Engineer: The target is the sigma 54 modulation/S30EA-like ribosomal protein from Flavobacterium.

Target sequence: MQIQYNISNIGEEDQRIVERLDDLFNSNLSRFTEKITRLEVHLSDENSHKEGQNDKRCMLEARIAGVSPIAVTSQASSFDEASKIASGKLKNKLDTIFDKLKN

Starting antibody Fv, numbered sequentially along each chain (H: heavy, L: light; target residues go unprefixed): VH: EVQLVESGGGLVQPGGSLRLSCAASGFTFSRSEISWVRQAPGKGLEWVASIDPRDGVTDYADSVKGRFTISADTSKNTAYLQMNSLRAEDTAVYYCARLKHYLVAFDLWGQGTLVTVSS VL: DIQMTQSPSSLSASVGDRVTITCRASQDIIYFLAWYQQKPGKAPKLLIYSASNLQSGVPSRFSGSGSGTDFTLTISSLQPEDFATYYCQQNLLKPWTFGQGTKVEIK

In silico complex, binder last:
Amino acid sequence: MQIQYNISNIGEEDQRIVERLDDLFNSNLSRFTEKITRLEVHLSDENSHKEGQNDKRCMLEARIAGVSPIAVTSQASSFDEASKIASGKLKNKLDTIFDKLKN
Amino acid sequence: EVQLVESGGGLVQPGGSLRLSCAASGFTFSRSEISWVRQAPGKGLEWVASIDPRDGVTDYADSVKGRFTISADTSKNTAYLQMNSLRAEDTAVYYCARLKHYLVAFDLWGQGTLVTVSS
Amino acid sequence: DIQMTQSPSSLSASVGDRVTITCRASQDIIYFLAWYQQKPGKAPKLLIYSASNLQSGVPSRFSGSGSGTDFTLTISSLQPEDFATYYCQQNLLKPWTFGQGTKVEIK
């Protein structure tokens, strides 16, 4: 699984975010790492970096051979939390899709 | 203006070749999956091929595999369909269409270009 | 391949009528279904995506419903400009496939 990051409006405190998110996504999507050819990760701050708001957005798009692109989004007070929620949403969608494809 | 414009259609003999172009404007072509969809005279729609310019991944309908090649040139915002070994059953209007992320649907279509394959 | 079967193949209705078109998939496609309108000599136009979501700029008289294998497009009050052929399409698995179309004629 190749992971590509597109990050905007992220502060210095998040220097290690890619390392943490690589671990998060490889762990939460471990059942699908052989099927996903590319995971696109888009991180953005929706409200000009104001603290204390649910304004950190994570969008994930999974690419799988012969299947529609699968995308999810989430917002939270931090990128780590938004990404955790988004990875859970993506896992659930992939579980459903692959359960249906077994038949 | 957001649009797709097809060109390159025409009359060709069976076994011949033709190259269609799909010129994009008004959106980020390099991040947009493009498909070719054809419609034979008086018939329904048939998906033919797709390309994602982000990673170059292509897919084809079984009826055109080995004969047709889809490609994209992001520097020209243009997708192409190279059609070889053409058959009479390939006669159709060929549309290019954009798959918008999140919608999982073709939200933008060109006007179509006619390909006629006849002796 | 996933076969898409539309019903009816054609219909005639009066302005103001409620029109219903059905689409059945040969296997479970969850909500990966779109509806298109095509007028003679024109390209298809997206009406509904993900089974039930109205595309921007499409009149609210159009609606979609269903999931799994059975889907419905409804026009709540048919207008003269709704004369067209309507297609459903699954886009869960390639090859992406279309229904055979439903021609709507206005009396």
């Amino acid at each position: 699984m190749q992971i590509q990051y597109n990050i905007s409006n992220i502060g210095e405190e998040d220097q290690r975010i890619v390392e943490r998110l690589d671990d998060l996504f490889n762990s939460n999507l471990s059942r699908f790492t052989e099927k996903i050819t590319r995971l696109e990760v888009h991180l953005s701050d929706e409200n000009s970096h104001k603290e204390g708001q649910n304004d950190k957005r994570c969008m994930l798009e999974a690419r799988i051979a012969g299947v529609s692109p699968i995308a999810v989004t989430s917002q939270a007070s931090s990128f780590d939390e938004a990404s955790k929620i988004a990875s859970g949403k993506l896992k659930n969608k992939l579980d459903t899709i692959f359960d249906k494809l077994k038949n | 203006e957001v649009q797709l414009v097809e060109s390159g259609g025409g009359l060709v003999q069976p076994g011949g070749s033709l190259r269609l172009s799909c010129a994009a404007s008004g959106f980020t072509f390099s991040r947009s999956e493009i498909s070719w969809v054809r419609q034979a005279p008086g018939k329904g729609l048939e998906w033919v091929a797709s390309i994602d310019p982000r990673d170059g991944v292509t897919d084809y309908a079984d009826s055109v595999k080995g004969r047709f090649t889809i490609s994209a040139d992001t520097s020209k915002n243009t997708a192409y369909l190279q059609m070889n070994s053409l058959r009479a059953e390939d006669t159709a209007v060929y549309y290019c269409a954009r798959l918008k992320h999140y919608l999982v649907a073709f939200d933008l279509w060109g006007q179509g270009t006619l390909v006629t394959v006849s002796s | 391949d996933i076969q898409m079967t539309q019903s009816p193949s054609s219909l005639s209705a009066s302005v103001g009528d409620r029109v219903t078109i059905t689409c059945r998939a040969s296997q479970d496609i969850i909500y990966f279904l779109a509806w298109y309108q095509q007028k003679p000599g024109k390209a298809p136009k997206l009406l509904i995506y993900s089974a039930s979501n109205l595309q921007s700029g499409v009149p609210s008289r159009f609606s979609g419903s269903g999931s799994g294998t059975d889907f419905t497009l409804t026009i709540s009050s048919l207008q003269p400009e709704d004369f067209a052929t309507y297609y459903c399409q699954q886009n869960l698995l390639k090859p992406w496939t279309f229904g055979q179309g439903t021609k709507v004629e206005i009396k």

Analyst: Every structure and binding effect here is computed, and none is measured.

Engineer: What does H:H101S/H:Y102L do in CDR-H3?

Analyst: It ranks better and becomes the reference. H:Ser101 keeps the histidine's hydrogen bond to Glu61, on a target strand. H:Leu102 still meets Ala71 and trades Met59 for Val72, while L:Ile30 gains Thr96 and L:Trp96 gains Ser68. Smaller side chains may let the loop settle against the strands, though the two mutations share the credit.

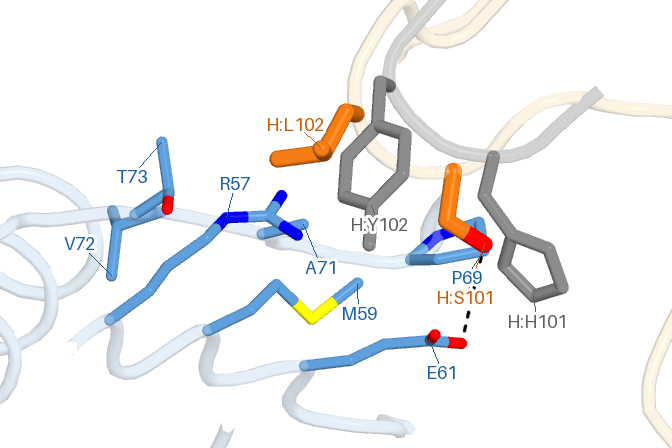
H:H101S/H:Y102L near Glu61, Ala71 and Val72, with old side chains gray, new ones orange and target residues blue. These views use one predicted model apiece and draw its polar contacts as dashes; the text counts only contacts that most of the models share.

Engineer: And H:S101H/H:L102Y, together with L:I29V in CDR-L1?

Analyst: The modelled interface deteriorates. This time the histidine lies against Glu61 without a hydrogen bond, and the tyrosine trades Ala71 for Thr73. L:Leu93 also loses Val67. Neither residue at L:29 steadily touches the target, so the heavy-chain reversions are the likelier cause.

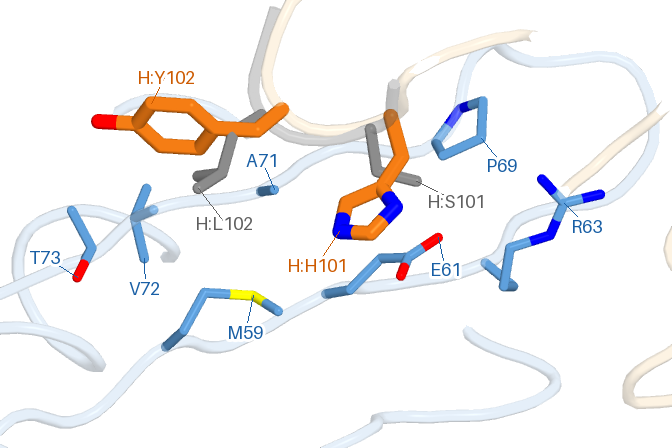
H:S101H/H:L102Y beside Glu61, Ala71, Val72 and Thr73.

Engineer: How does H:D55S/L:F32Y/L:K94N fare?

Analyst: It ranks worse. In CDR-H2, the salt bridge from H:Asp55 to Arg38 gives way to a hydrogen bond. In CDR-L1, L:Tyr32 keeps Ile97 but loses Ile70, perhaps because a hydroxyl suits that nonpolar patch poorly. In CDR-L3, L:Asn94 removes a positive charge near Arg63, but any benefit seems to be outweighed.

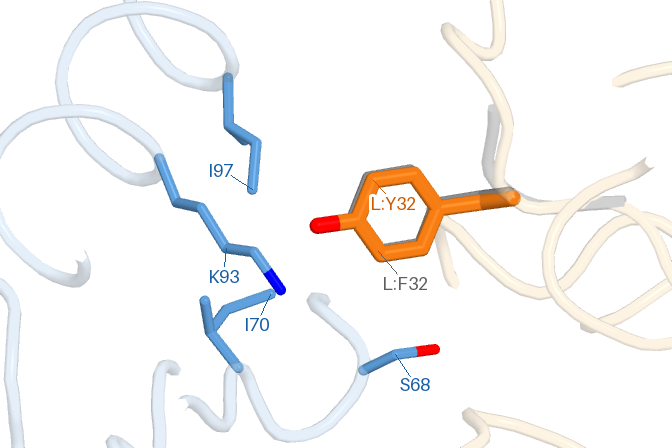
L:F32Y with Ile70 and Ile97.

Engineer: What about L:I30L alone, in CDR-L1?

Analyst: That is predicted to be deleterious. Leucine touches the same helix residues as isoleucine: Thr96, Ile97 and Lys100. Elsewhere, H:Asp52 comes close to the like-charged Glu61. Isoleucine's branching may fit the helix more snugly, but the contacts offer no clear explanation.

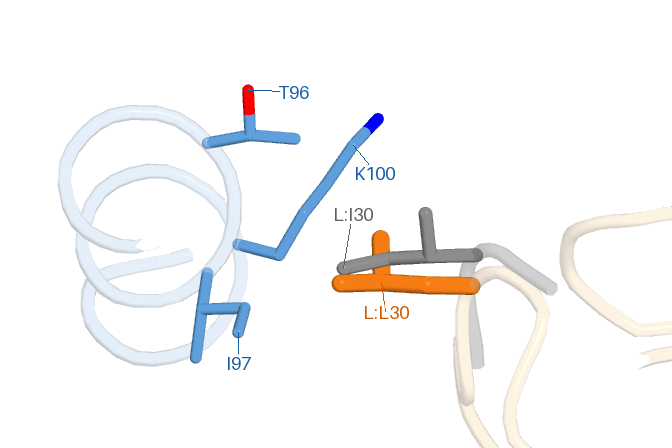
L:I30L against Thr96, Ile97 and Lys100.

Engineer: What happens with H:R54W/L:D28E/L:L93R?

Analyst: By the model, it is far less likely to bind, and no reliable complex emerges. In the reference, H:Arg54 of CDR-H2 pairs with Glu40, L:Asp28 of CDR-L1 pairs with Lys100, and L:Leu93 of CDR-L3 rests on Val67 and Leu101. Putting a charge on that hydrophobic patch could be costly, as could tryptophan's bulk, but the effects cannot be separated.

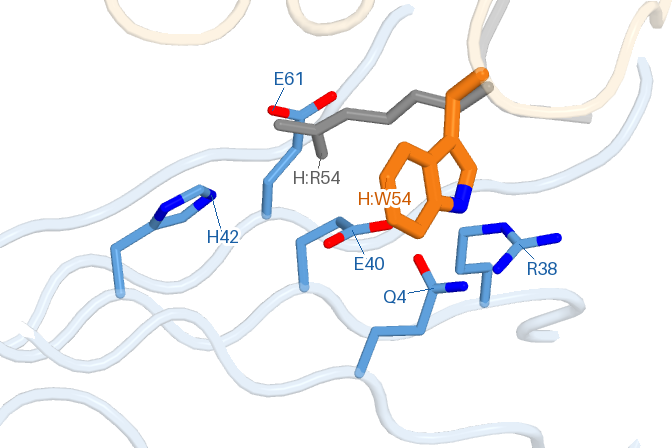
H:R54W laid onto the reference pose, near Arg38, Glu40 and Glu61.

Engineer: What comes of H:L99Y/H:V104T/L:Y31E?

Analyst: The modelled interface improves, and all three are carried forward. In CDR-H3, H:Tyr99 takes over leucine's place on Pro69, and aromatic rings often stack well on proline. H:Ser101 now reaches Pro69 too, H:Leu102 adds Thr73, and H:Arg54 leans on Arg38. H:Thr104 only grazes Pro69. L:Glu31 in CDR-L1 only grazes Lys93, though its charge is complementary. No single mutation can be credited.

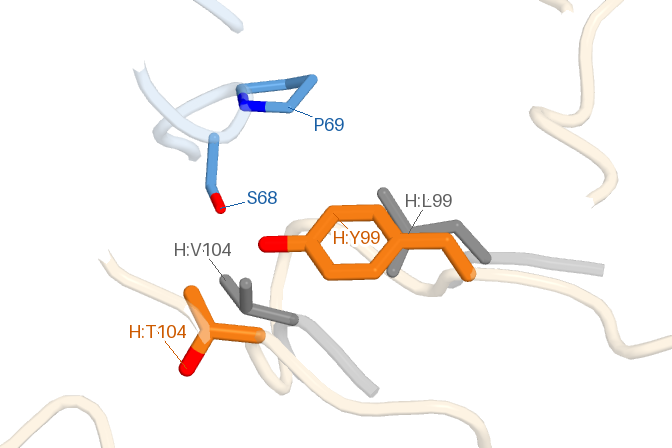
H:L99Y/H:V104T beside Ser68 and Pro69.

Engineer: How about L:L93N/L:W96Y in CDR-L3?

Analyst: It ranks far worse. Polar L:Asn93 merely brushes Val67 and Leu101, which leucine covered, and L:Tyr96 touches Ser68 without tryptophan's hydrogen bond. The binder shifts, breaking the salt bridges from H:Arg31 to Glu40 and from H:Asp52 to Arg63. This suggests that the light chain's grip on the target loop also positions the heavy chain.

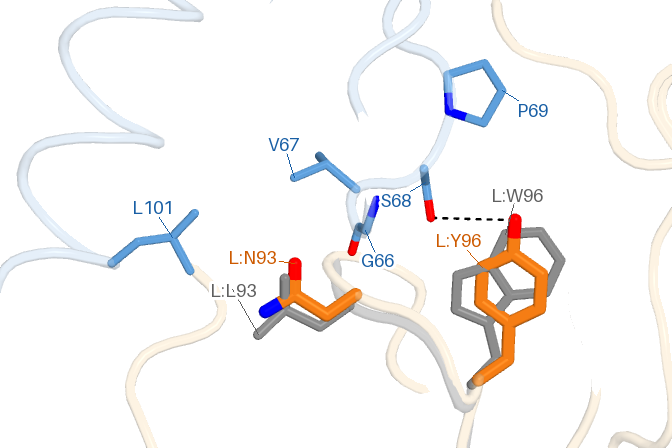
L:L93N/L:W96Y around Val67, Ser68 and Leu101.

Engineer: What does the model make of H:V57Q/H:Y99M/H:S101I/L:L93F?

Analyst: The combination is predicted to be deleterious. H:Met99 has no steady hold on Pro69, and H:Ile101, lacking a hydroxyl, cannot hydrogen-bond to Glu61. H:Arg31 also loses its salt bridge to Glu40. L:Phe93 retains leucine's partners, and H:Gln57 in CDR-H2 gives up only a faint touch on Arg63, so I suspect the CDR-H3 mutations most.

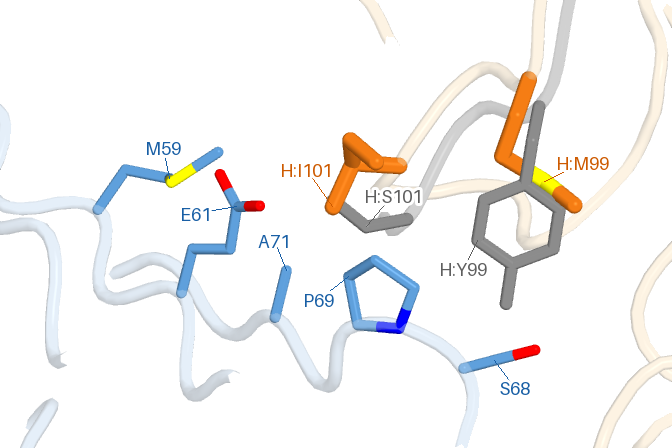
H:Y99M/H:S101I near Glu61 and Pro69.

Engineer: And H:R54E/L:F32H/L:N91Y?

Analyst: It ranks far worse, with no dependable pose. Glutamate replaces an arginine that pairs with Glu40 and Glu61, which probably turns attraction into repulsion. Histidine is more polar than the phenylalanine covering Ile70 and Ile97. Tyrosine adds bulk in CDR-L3, where the backbone of L:Asn91 bonds to Ser68. Any of these could contribute.

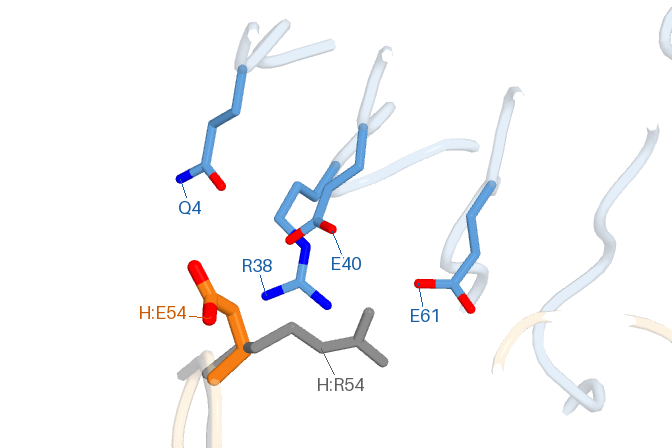
H:R54E laid onto the reference pose, near Glu40 and Glu61.

Engineer: Where does H:Y99L/H:L102Y land?

Analyst: It ranks worse than the reference. H:Leu99 still meets Pro69, but H:Tyr102 keeps only Thr73, whereas leucine also spans Met59, Ala71 and Val72. H:Ser101 stops nestling against Glu61, and L:Trp96 loses its hydrogen bond to Ser68. As in the first two rounds, leucine appears to fit this strand surface better than tyrosine.

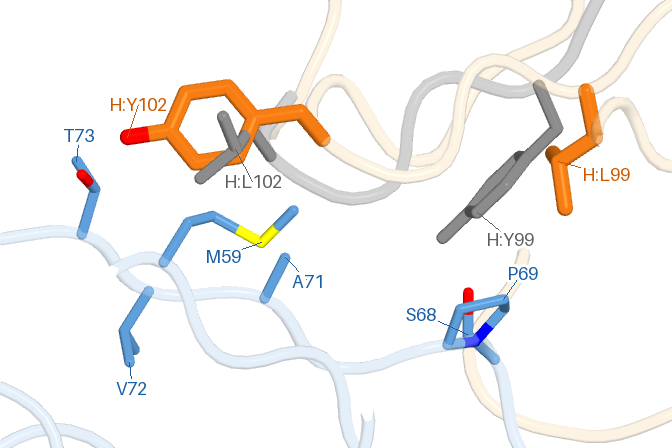
H:Y99L/H:L102Y with Met59, Pro69, Ala71, Val72 and Thr73.

Engineer: What about H:Y99D/H:S101G?

Analyst: The model finds it far less likely to bind and cannot place it with confidence. Aspartate puts a charge where the ring lies on Pro69. Glycine removes the hydroxyl that bonds to Glu61 and may loosen the loop. CDR-H3 plausibly needs at least one of these supports.

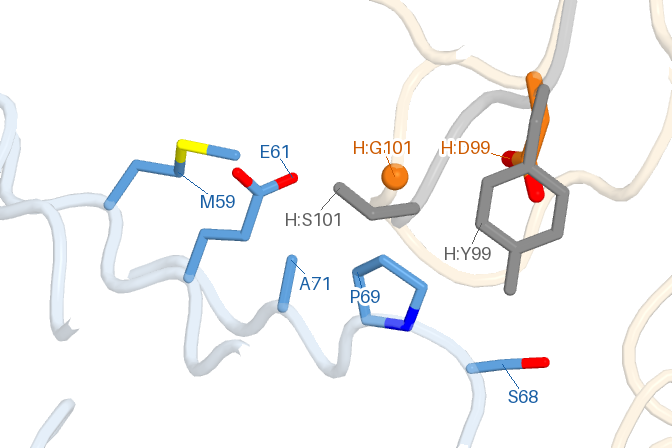
H:Y99D/H:S101G laid onto the reference pose, beside Glu61 and Pro69.

Engineer: What is the effect of H:R54L/H:D55E in CDR-H2?

Analyst: It is predicted to be neutral, so the reference stays. Leucine gives up the salt bridges to Glu40 and Glu61, but also removes a positive charge near Arg38 and Arg63. H:Glu55 keeps the bridge to Arg38, loses the one to Arg63 and adds a hydrogen bond to Gln4. Gains and losses may cancel on this surface of mixed charge, so arginine is not indispensable at H:54.

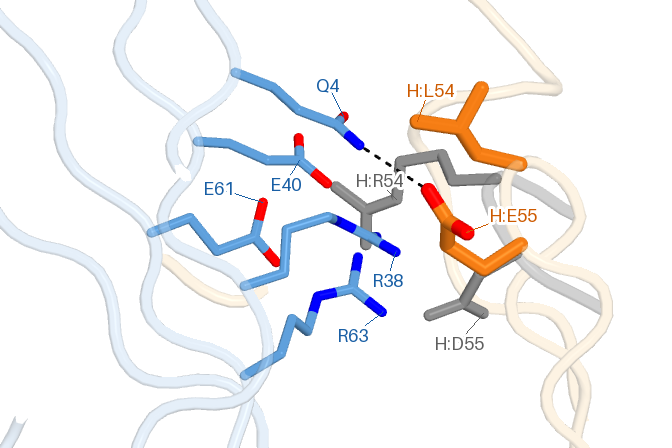
H:R54L/H:D55E among Gln4, Arg38, Glu40, Glu61 and Arg63.

Engineer: And L:K94Y by itself, in CDR-L3?

Analyst: This mutation is predicted to be beneficial and joins the reference. The backbone hydrogen bond to Gly66 remains, lysine's charge near Arg63 disappears, and the ring settles on Gly66 and Val67. The backbone of L:Leu92 also gains a bond to Ser68. Asparagine removed the same charge in a variant that ranked worse, so the ring may matter too, although other mutations cloud that comparison.

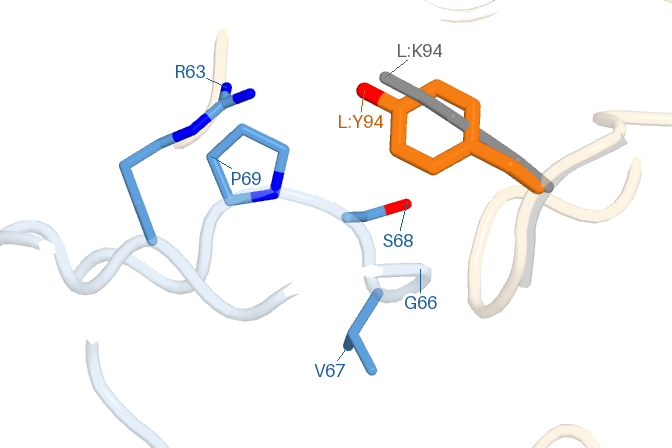
L:K94Y beside Arg63, Gly66 and Val67.

Engineer: Does L:Q55Y in CDR-L2 change anything?

Analyst: The ranking is about the same, and it is not kept. Neither glutamine nor tyrosine makes steady contact with the target, so the ring presumably has nothing there to engage.

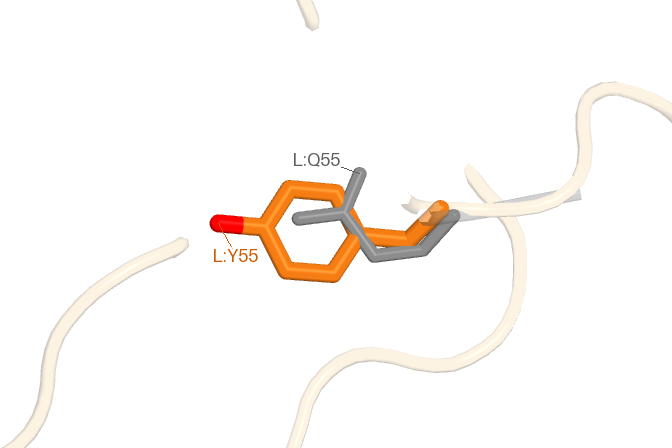
L:Q55Y, with no target residue close enough to be drawn.

Engineer: How does H:R31H/L:F32I do?

Analyst: It ranks far worse and yields no trustworthy pose. In the reference, H:Arg31 of CDR-H1 hydrogen-bonds to Asn6, which the shorter histidine may not reach. Isoleucine is hydrophobic but lacks the flat ring that L:Phe32 lays across Ile70 and Ile97. Every replacement of that phenylalanine so far appears in a poorer design, though never alone.

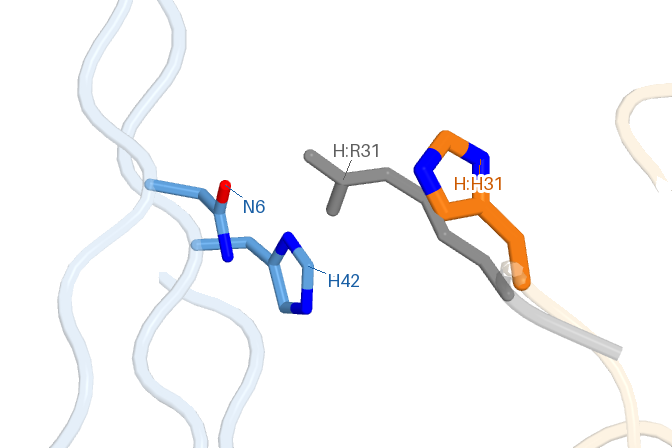
H:R31H laid onto the reference pose, near Asn6 and His42.

Engineer: What follows from H:E33D/H:G56D/H:K100D/L:N91G?

Analyst: The modelled interface improves, making this the reference. H:Asp33 in CDR-H1 keeps the salt bridge to Arg63 with a shorter side chain. L:Gly91 keeps the bond to Ser68, which needs only backbone. H:Asp56 in CDR-H2 and H:Asp100 in CDR-H3 have no steady target contact. Meanwhile, H:Tyr99 gains a hydrogen bond to the Pro69 backbone, H:Ser101 reaches Ile70, and H:Arg31 rests on His42. The loops may seat more closely, but which mutation is responsible is unresolved.

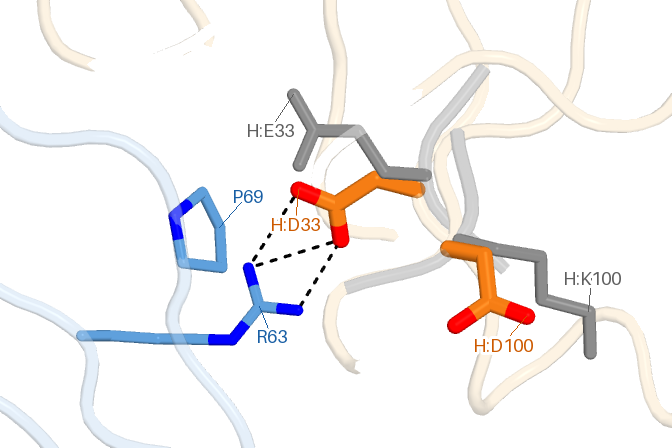
H:E33D/H:K100D with Arg63 and Pro69.

Engineer: And L:L92Y/L:Y94W in CDR-L3?

Analyst: The pair ranks worse. L:Tyr92 preserves leucine's contacts with Ser68 and Ile97, and even adds a hydrogen bond to the Ile97 backbone. L:Trp94 holds Gly66 and Val67 but loses tyrosine's contact with Pro69. The larger rings may fit less well, though the contacts explain this only partly.

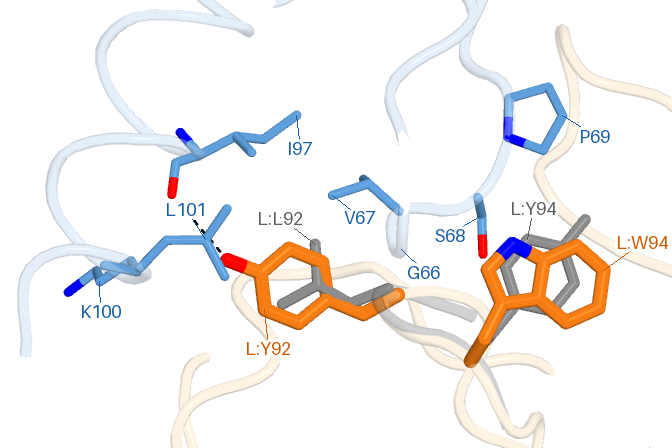
L:L92Y/L:Y94W along Gly66, Val67, Ser68, Pro69 and Ile97.

Engineer: Which design is best overall?

Analyst: The reference from round sixteen ranks far better than the start, with a confidently predicted interface. It carries H:E33D/H:G56D/H:L99Y/H:K100D/H:H101S/H:Y102L/H:V104T and L:Y31E/L:N91G/L:K94Y.

Its sequence: VH: EVQLVESGGGLVQPGGSLRLSCAASGFTFSRSDISWVRQAPGKGLEWVASIDPRDDVTDYADSVKGRFTISADTSKNTAYLQMNSLRAEDTAVYYCARYDSLLTAFDLWGQGTLVTVSS VL: DIQMTQSPSSLSASVGDRVTITCRASQDIIEFLAWYQQKPGKAPKLLIYSASNLQSGVPSRFSGSGSGTDFTLTISSLQPEDFATYYCQQGLLYPWTFGQGTKVEIK

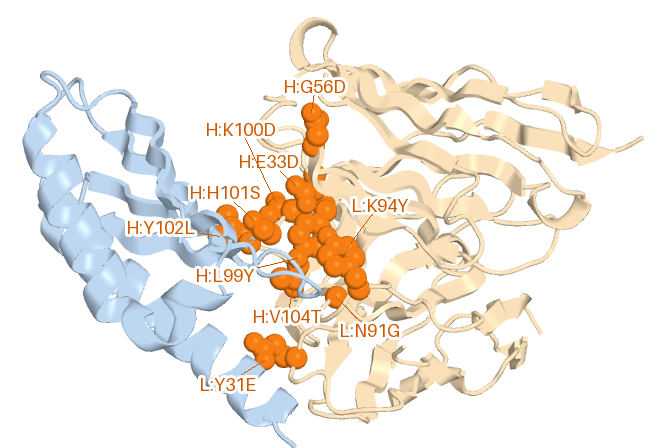
The final complex, target pale blue and binder pale orange, with side chains that differ from the start shown as orange spheres.

Engineer: So what does this target want from a binder?

Analyst: The predictions favor a close fit to the loop from Gly66 to Pro69. CDR-L3 supplies backbone hydrogen bonds from L:91, L:92 and L:94, helped by L:Trp96 at Ser68, while tyrosines at L:94 and H:99 cover the loop.

On the strands, they favor a small hydrogen-bonding residue at H:101 for Glu61, and leucine at H:102 across Met59, Ala71, Val72 and Thr73. Acidic residues at H:33, H:52 and H:55 match Arg38 and Arg63. H:Arg54 pairs with Glu40, though leucine is tolerated alongside H:Glu55, and H:Arg31 lies on His42.

Along the helix, they favor hydrophobic L:Ile30, L:Phe32 and L:Leu92 around Ile97, L:Leu93 between Val67 and Leu101, and L:Asp28 opposite Lys100.

They disfavor polar or charged residues on those hydrophobic patches, lysine at L:94, glutamate at H:54, and extra bulk at H:101, H:102 or L:91. Only the preferences for isoleucine over leucine at L:30 and tyrosine over lysine at L:94 rest on single mutations; the others are inferred from combinations and modelled contacts.